Recognition of an actinomycete carrier domain by a nanobody

A patch of exposed helices offers a binder little backbone to pair with, since most of its hydrogen bonds are already satisfied internally. Recognition must rely largely on side chains, here a mixture of nonpolar groups, a serine and acidic residues. This was the problem posed to a nanobody by a carrier domain-containing protein from Actinomycetes.

Target sequence: MCEPLTLDGVRAAVAELLYQEPSAVDDGADLLAEGLDSVRILSLVERWRQNGAQVSFLELAERPTVAAWWLLLSARLPGDDRG

Starting nanobody: EVQLVESGGGLVEAGGSLRLSCVASGLSLRLFAAAWFRQVPGQEREFVSHISWSGDDTYYADSVKGRFTISRDNAKNAMYLQMNELKPDDTAVYYCAAIEPLVDDPRLVENVAFWGQGTQVTVSS

Structure prediction before any mutation:
Amino acid sequence: MCEPLTLDGVRAAVAELLYQEPSAVDDGADLLAEGLDSVRILSLVERWRQNGAQVSFLELAERPTVAAWWLLLSARLPGDDRG
Amino acid sequence: EVQLVESGGGLVEAGGSLRLSCVASGLSLRLFAAAWFRQVPGQEREFVSHISWSGDDTYYADSVKGRFTISRDNAKNAMYLQMNELKPDDTAVYYCAAIEPLVDDPRLVENVAFWGQGTQVTVSS
Repeated sequence: MCEPLTLDGVRAAVAELLYQEPSAVDDGADLLAEGLDSVRILSLVERWRQNGAQVSFLELAERPTVAAWWLLLSARLPGDDRG
Repeated sequence: EVQLVESGGGLVEAGGSLRLSCVASGLSLRLFAAAWFRQVPGQEREFVSHISWSGDDTYYADSVKGRFTISRDNAKNAMYLQMNELKPDDTAVYYCAAIEPLVDDPRLVENVAFWGQGTQVTVSS
């Protein structure tokens, strides 16, 4: 079942891959320093694209933080009217 | 912005050695496979060597195998090409390249995500 992408969803996905609780996720932290790698980032790209997100590996690799990833993903959600 | 900057090119006599360096900025190179390509004016870019994102797998074009060694240093955000036993046929502009991990064929120009500006290597006879 497709779930809408949310900031909490991004935190949860990252927490899962880093073996942390979602509440331990620092949105500004460098995810590479926290232990994330290419294979895990590729798995997020695949998962999020299967849910309809417009995202690429290169975009995630350039700014590997939860905050930057959510900014990118949220700007591209269908019907995003955050005005 | 992403930049890959090559250095270490120059003029060398046949049989000599050069070491090329490529330093990335705006990008964590450790996330990428890295490669060297070369180009002679009027010809297409030619694959030289590739190293996987983990550093565990290396590959070389037949024309350079045994003479060139690719390496990476993730702490310096850099990769290198050690070129020994240089021949006049090695004369070219050498480009470093960052390639997304797990592409089907990292030897293809079309799979390169980021290119450097190039450094000239000239081998005199």

All structures were modelled and all binding effects predicted from them, not measured. Residues are numbered sequentially along each chain, not by an antibody scheme.

Initially, the binder's CDR1 loop lay across target Leu32, Asp37, Ser38 and Ile41 and reached the helix bearing Phe57, Leu58 and Ala61. CDR2 met target Ser38 and Val39, while CDR3 spanned Ser38, Leu42, Phe57 and Leu58. Each round made replacements in the best design so far, called the baseline.

Round 1 examined F32Y in CDR1 and F114K in CDR3. Binder Phe32 had rested against target Phe57, Leu58 and Ala61, and binder Phe114 against the same Leu58. Predicted binding was greatly diminished, and no reliable complex emerged. A hydroxyl and a charge are both costly to withdraw from water, so either may have been unwelcome on this nonpolar helix face.

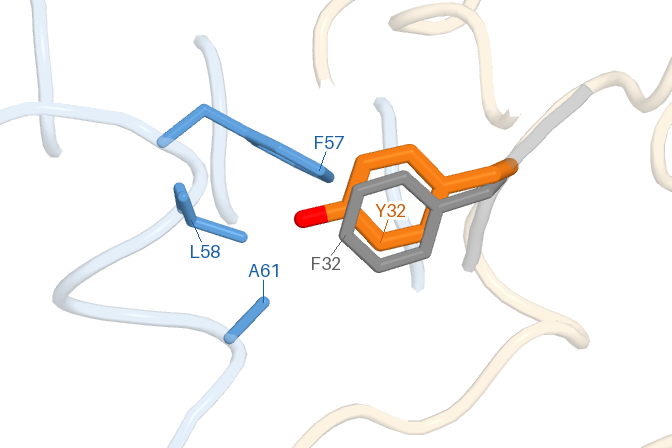
F32Y beside target Phe57, Leu58 and Ala61, with the old side chain gray, the new one orange and target residues blue. Only one of the repeated predictions is pictured each time, with dashes for its possible hydrogen bonds; some don't hold up in repeat predictions, and the text doesn't count them.

Round 2 paired R30K in CDR1 with W53V in CDR2. Arg30 had contacted target Leu32 and hydrogen-bonded to its backbone, while Trp53 had covered target Ser38 and Val39. Predicted affinity improved, and both replacements entered the baseline. Lys30 preserved arginine's interactions, but Val53 only grazed target Ser38, and binder Leu31 lost its backbone hydrogen bond to that serine. These contacts did not explain the gain.

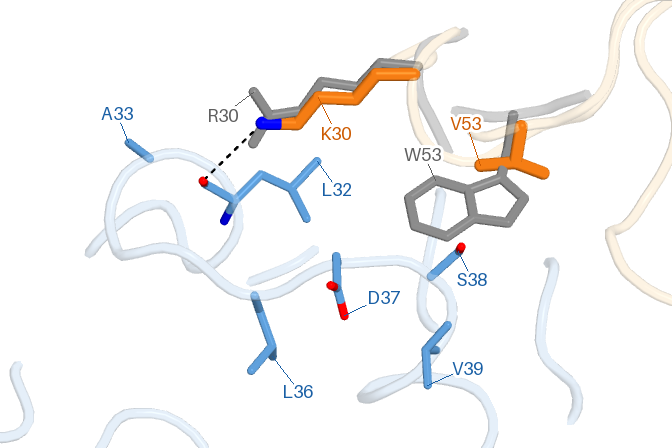
R30K and W53V near target Leu32, Ser38 and Val39.

Round 3 combined S28A and F32N in CDR1 with L102M in CDR3. Ser28 had brushed target Leu32, Phe32 had covered the target's Phe57 helix, and Leu102 had met target Leu42. The set made the modelled binder far less sticky, with no dependable pose. Exchanging an aromatic ring for a small polar amide was a plausible cause, though it was not tested alone.

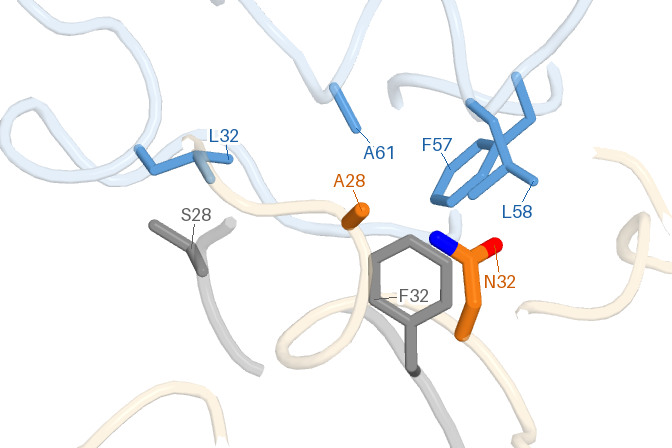
F32N and S28A with target Leu32, Phe57, Leu58 and Ala61.

Round 4 introduced S28R and P101R. Ser28 had lain at the edge of target Leu32, and Pro101 of CDR3 against target Leu42 and Phe57. Computed binding fell sharply, and the binder could not be placed with confidence. Proline offers compact nonpolar surface and restrains a loop, and a long, charged arginine probably did neither.

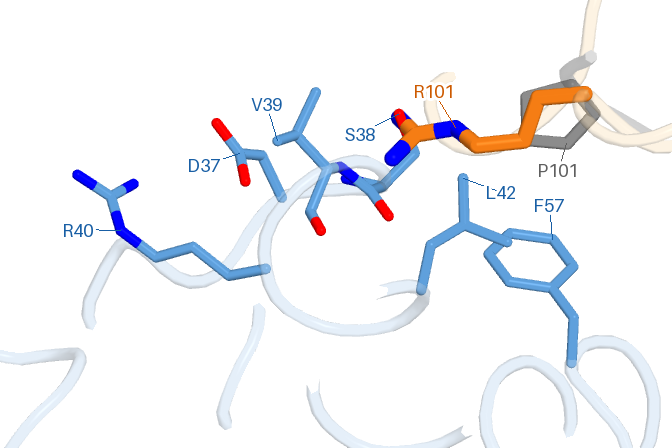
P101R laid onto the earlier design's pose, near target Ser38, Arg40, Leu42 and Phe57.

Round 5 enlarged two side chains through L31W and V53Y. Leu31 of CDR1 had nestled among target Leu32, Asp37, Ser38, Ile41 and Ala61, whereas Val53 had scarcely reached that serine. Expected affinity was severely compromised. No credible complex formed, perhaps because an indole was too large for the space that leucine had filled.

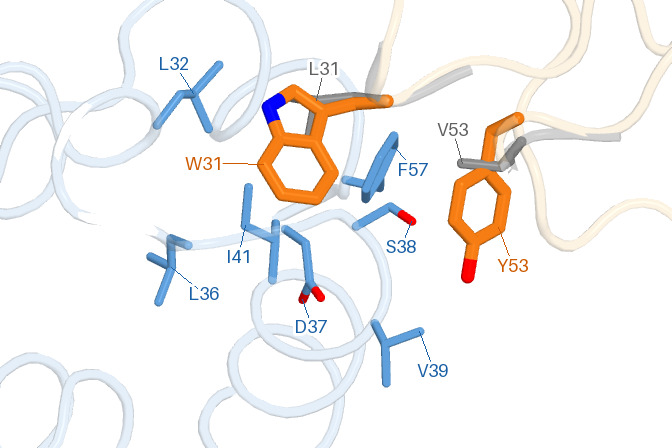
L31W and V53Y superimposed on the earlier pose, with target Leu32, Ser38, Val39 and Ile41.

Round 6 brought together A34L in CDR1 and D104E and F114L in CDR3. Of the old residues, only Phe114 had a steady contact, with target Leu58. The binder was predicted to be stickier, and all three replacements were carried forward. None of the new side chains touched the target consistently, but binder Leu27 now lay against target Leu58, Ala61 and Glu62. Meanwhile binder Lys30 lost its hydrogen bond, and binder Leu31 and Glu100 parted from target Asp37 and Leu58, respectively. The benefit may have been indirect, arising as the loops resettled and CDR1 engaged more of the helix.

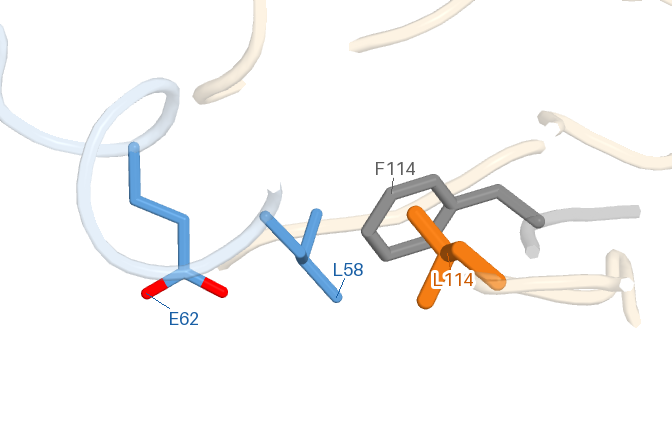
F114L near target Leu58 and Glu62.

Round 7 examined S28P and L31R. Ser28 had skimmed target Leu32, and Leu31 had sat among target Leu32, Ser38, Ile41, Phe57 and Ala61. Modelled binding was much weakened, leaving no trustworthy pose. Burying a charge in that largely nonpolar hollow was probably costly, although proline could also have distorted CDR1.

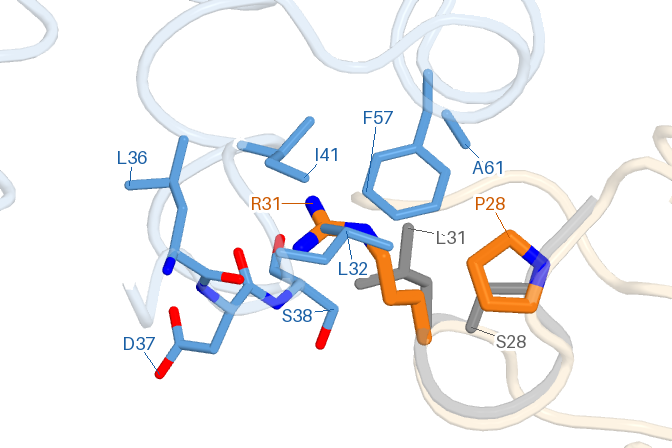
L31R and S28P laid onto the earlier pose, beside target Leu32, Ile41, Phe57 and Ala61.

Round 8 altered CDR1 with L27M and K30W. Leu27 had contacted target Leu58, Ala61 and Glu62, and Lys30 had leaned on target Leu32. Predicted affinity declined. Trp30 reached target Leu32 and Asp37, and binder Leu31 regained that aspartate, but Met27 only brushed target Leu58 and Ala61. The added contacts may not have compensated for a looser fit along the helix.

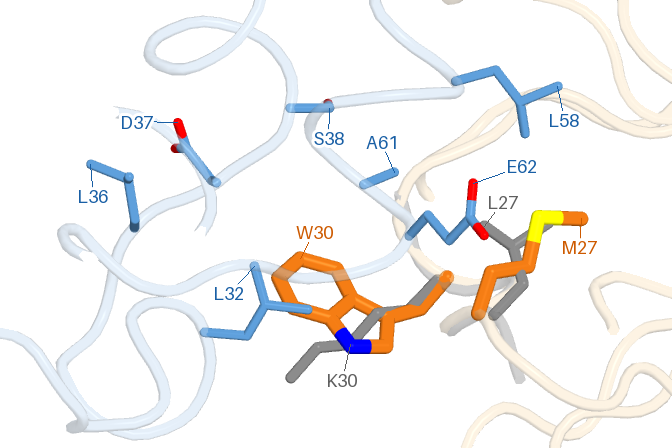
L27M and K30W with target Leu32, Asp37, Leu58, Ala61 and Glu62.

Round 9 tried F32I and A113G. Phe32 had covered target Phe57, Leu58 and Ala61, while Ala113 of CDR3 had just reached that leucine. The pair left the binder far less sticky in the prediction, without a well-defined complex. Isoleucine is nonpolar too, so the flat shape of the ring may have mattered, or glycine may have loosened CDR3.

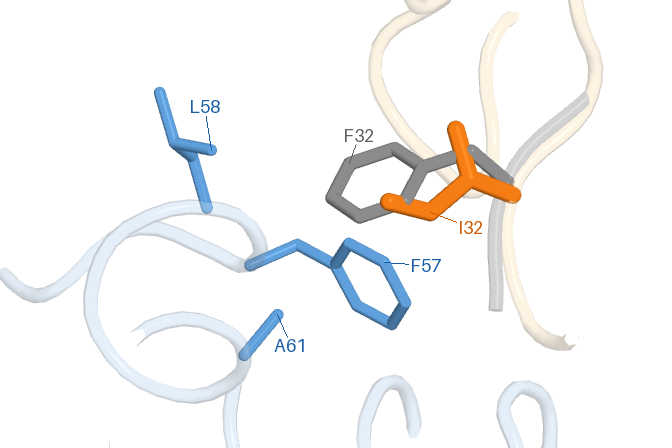
F32I superimposed on the earlier pose, against target Phe57, Leu58 and Ala61.

Round 10 examined L102F and A113S in CDR3. Leu102 had rested on target Leu42, and Ala113 had grazed target Leu58. Predicted binding was enhanced, and both replacements joined the baseline. Phe102 spanned target Val39 and Leu42, binder Leu31 recovered target Asp37, and Ser113 remained peripheral. The broader ring probably helped by covering nonpolar side chains a helical turn apart, although its effect was not separated from that of the serine.

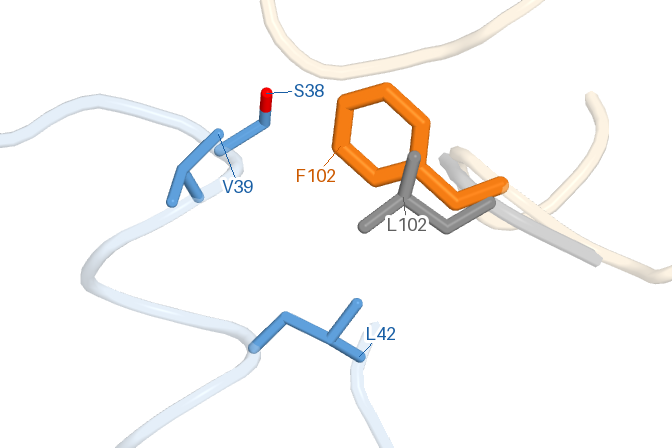
L102F beside target Ser38, Val39 and Leu42.

Round 11 paired V53F with the reversion S113A. Val53 and Ser113 had made only glancing contact with target Ser38 and Leu58, respectively. Computed affinity was compromised. Phe53 pressed more closely on target Ser38, while Ala113 stayed marginal. A ring against a polar hydroxyl may have offered little, consistent with round 2, or Ser113 may have had a value that its contacts did not reveal.

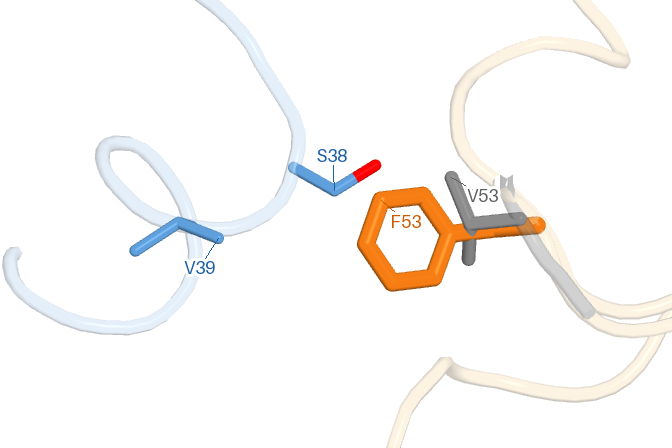
V53F near target Ser38 and Val39.

Round 12 introduced L27I and P101G. Leu27 had lain along target Leu58, Ala61 and Glu62, and Pro101 against target Ser38 and Phe57. The modelled binder became much less sticky. Ile27 missed target Leu58, and Gly101 made no steady contact. Binder Glu100 left target Leu42, and binder Phe102 traded target Val39 for Phe57, suggesting that CDR3 had shifted without its proline. Binder Lys30 regained its hydrogen bond, evidently without offsetting these losses.

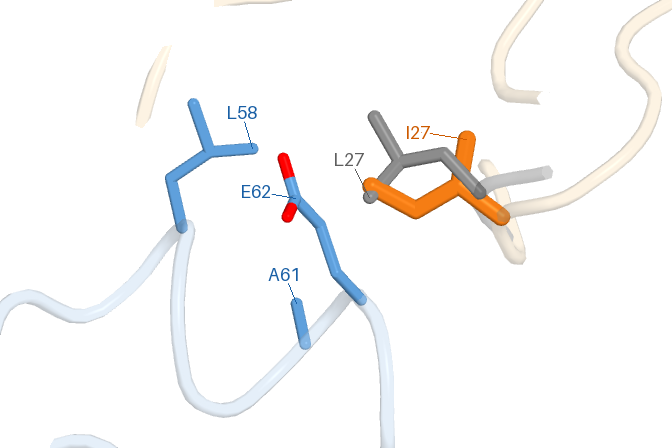
L27I beside target Leu58, Ala61 and Glu62.

Round 13 examined L31M, F32M and E100M. Leu31 had filled the hollow between target Leu32, Ile41 and Phe57, Phe32 had covered the adjoining helix face, and Glu100 of CDR3 had contacted target Leu42 and Phe57. Expected binding dropped steeply, and no pose was convincing. Methionine is nonpolar but flexible, so the result suggested that the site needed particular shapes as well as hydrophobicity.

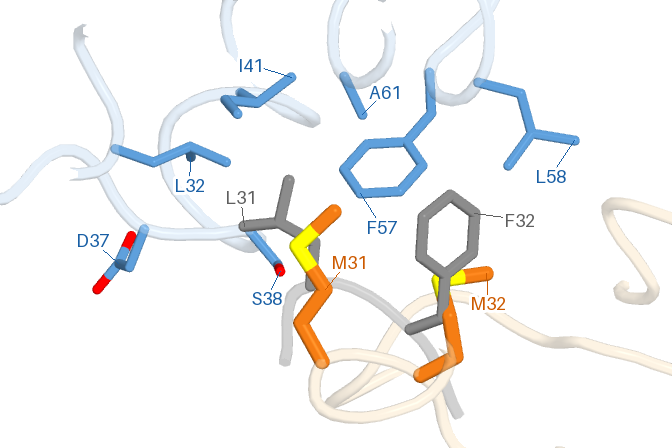
L31M and F32M among target Leu32, Ile41, Phe57, Leu58 and Ala61.

Round 14 combined L31I, F102R and S113N. Leu31 had occupied its hollow, Phe102 had bridged target Val39 and Leu42, and Ser113 had skimmed target Leu58. Predicted affinity was reduced, although binder Lys30 recovered its hydrogen bond. Ile31 missed target Asp37 and Ile41, Arg102 kept only target Leu42, and Asn113 stayed peripheral. Branching nearer the backbone at position 31 and loss of the ring at 102 could each have spoiled the fit.

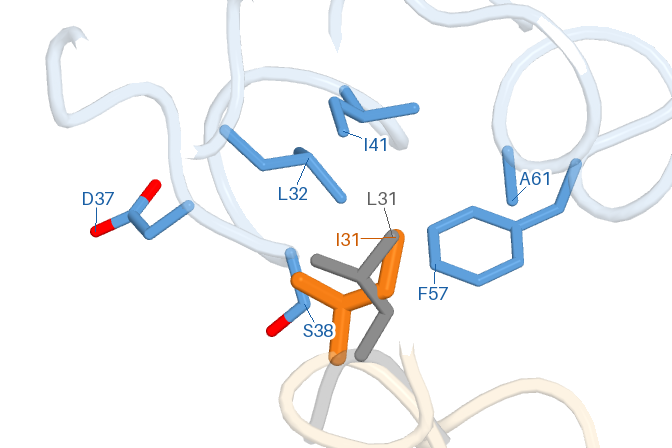
L31I with target Leu32, Asp37, Ser38, Ile41, Phe57 and Ala61.

Round 15 changed the same positions through L31T, F102L and S113R, replacing the leucine in the hollow, the ring over target Val39 and Leu42, and the serine near target Leu58. The computed binder was far less sticky and had no reliable placement. Because Leu102 had been tolerated in earlier baselines, suspicion fell mainly on the small, polar Thr31 or the charged Arg113.

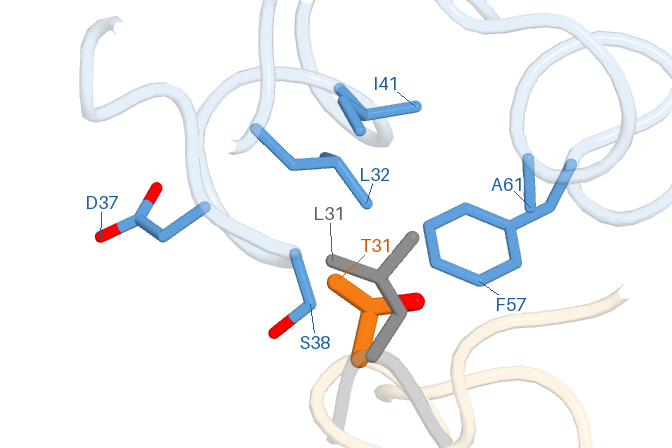
L31T laid onto the earlier pose, among target Leu32, Ser38, Ile41 and Phe57.

Round 16 examined G26Y and F32S in CDR1. Gly26 had just reached target Glu62, and Phe32 had rested on target Phe57, Leu58 and Ala61. Predicted binding was greatly diminished, with no dependable complex. Serine probably left that nonpolar face uncovered, though replacing glycine might also have strained the loop.

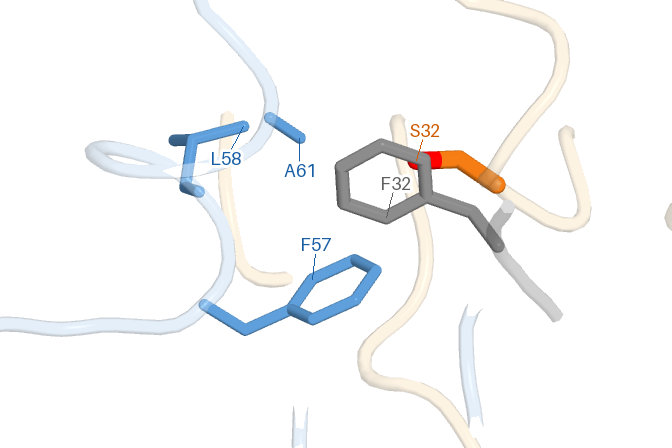
F32S beside target Phe57, Leu58 and Ala61.

Round 17 paired L27M with K30L. Leu27 had met target Leu58, Ala61 and Glu62, and Lys30 had touched target Leu32. Modelled affinity was badly compromised. Met27 retained its predecessor's partners, whereas Leu30 had no steady contact. A shorter, branched side chain may have lacked lysine's reach, but the methionine, shared with round 8, could also have contributed.

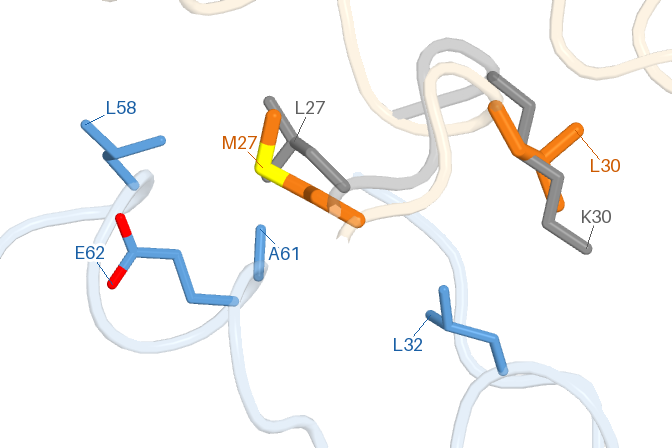
L27M and K30L near target Leu32, Leu58, Ala61 and Glu62.

Round 18 introduced L31S and P101L. Leu31 had reached through the hollow to target Ile41, and Pro101 had contacted target Ser38 and Phe57. The pair rendered the binder much less sticky in the model, and its position was uncertain. Serine probably underfilled the hollow, while leucine could not restrain CDR3 as proline had.

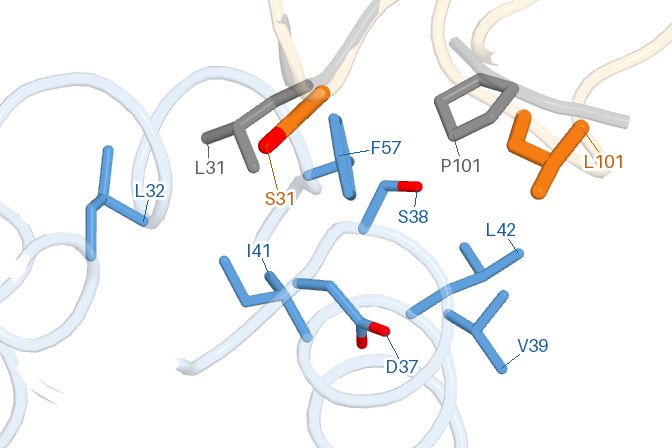
L31S and P101L superimposed on the earlier pose, with target Ser38, Ile41, Leu42 and Phe57.

Round 19 examined the reversions L34A and L114F. Neither leucine had touched the target steadily. Predicted binding was diminished. Phe114 returned to target Leu58, joined by binder Glu100 and Ser113, while binder Leu27 lost target Leu58, Ala61 and Glu62. This mirrored round 6 with Glu104 left in place, suggesting that one or both leucines helped CDR1 take this stretch of helix from CDR3.

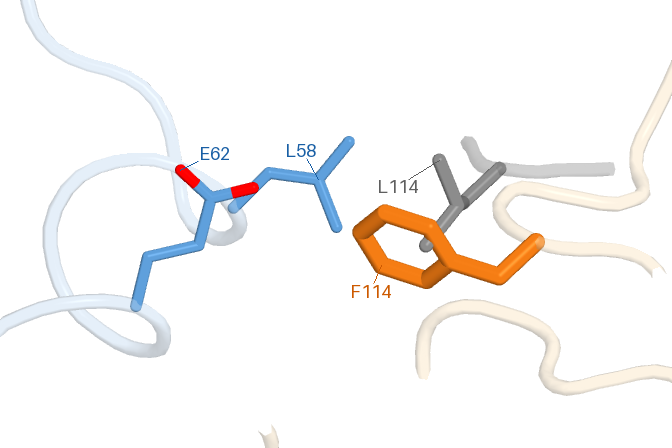
L114F near target Leu58 and Glu62.

The best design was therefore the baseline from round 10, carrying R30K, A34L, W53V, L102F, D104E, A113S and F114L. It was predicted to bind far better than the starting nanobody, although its interface was modelled with only moderate confidence.

Final nanobody: EVQLVESGGGLVEAGGSLRLSCVASGLSLKLFALAWFRQVPGQEREFVSHISVSGDDTYYADSVKGRFTISRDNAKNAMYLQMNELKPDDTAVYYCAAIEPFVEDPRLVENVSLWGQGTQVTVSS

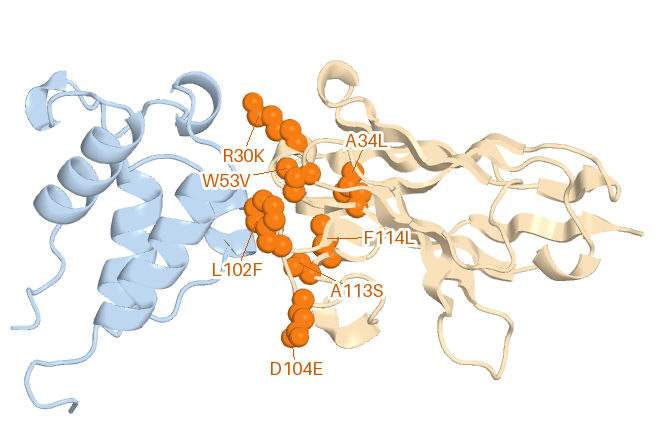
The whole final complex, with the target pale blue, the binder pale orange and side chains that differ from the start as orange spheres.

The predictions favored closely fitted nonpolar side chains from CDR1 and CDR3. At the centre, binder Leu31 filled the hollow bounded by target Leu32, Ile41 and Phe57, and binder Phe32 laid a ring across target Phe57, Leu58 and Ala61. Binder Leu27 extended that cover to target Glu62, which framework Val2 also touched, and the long Lys30 reached target Leu32. From CDR3, Glu100 lay against target Leu42 and Phe57, the rigid Pro101 met target Ser38 and Phe57, and the aromatic Phe102 spanned target Val39 and Leu42. Around this core, the favored binder had a small residue at 53 and leucines at 34 and 114.

Since replacements always came in groups, these individual preferences remained inferences. Nevertheless, every variant that altered binder Leu31, Phe32 or Pro101 fared worse, even when the new residue was nonpolar. The predictions argued against charge, polarity or a changed shape at those positions, against rings at 53 and 114, and against giving up nonpolar fit for a hydrogen bond at the rim.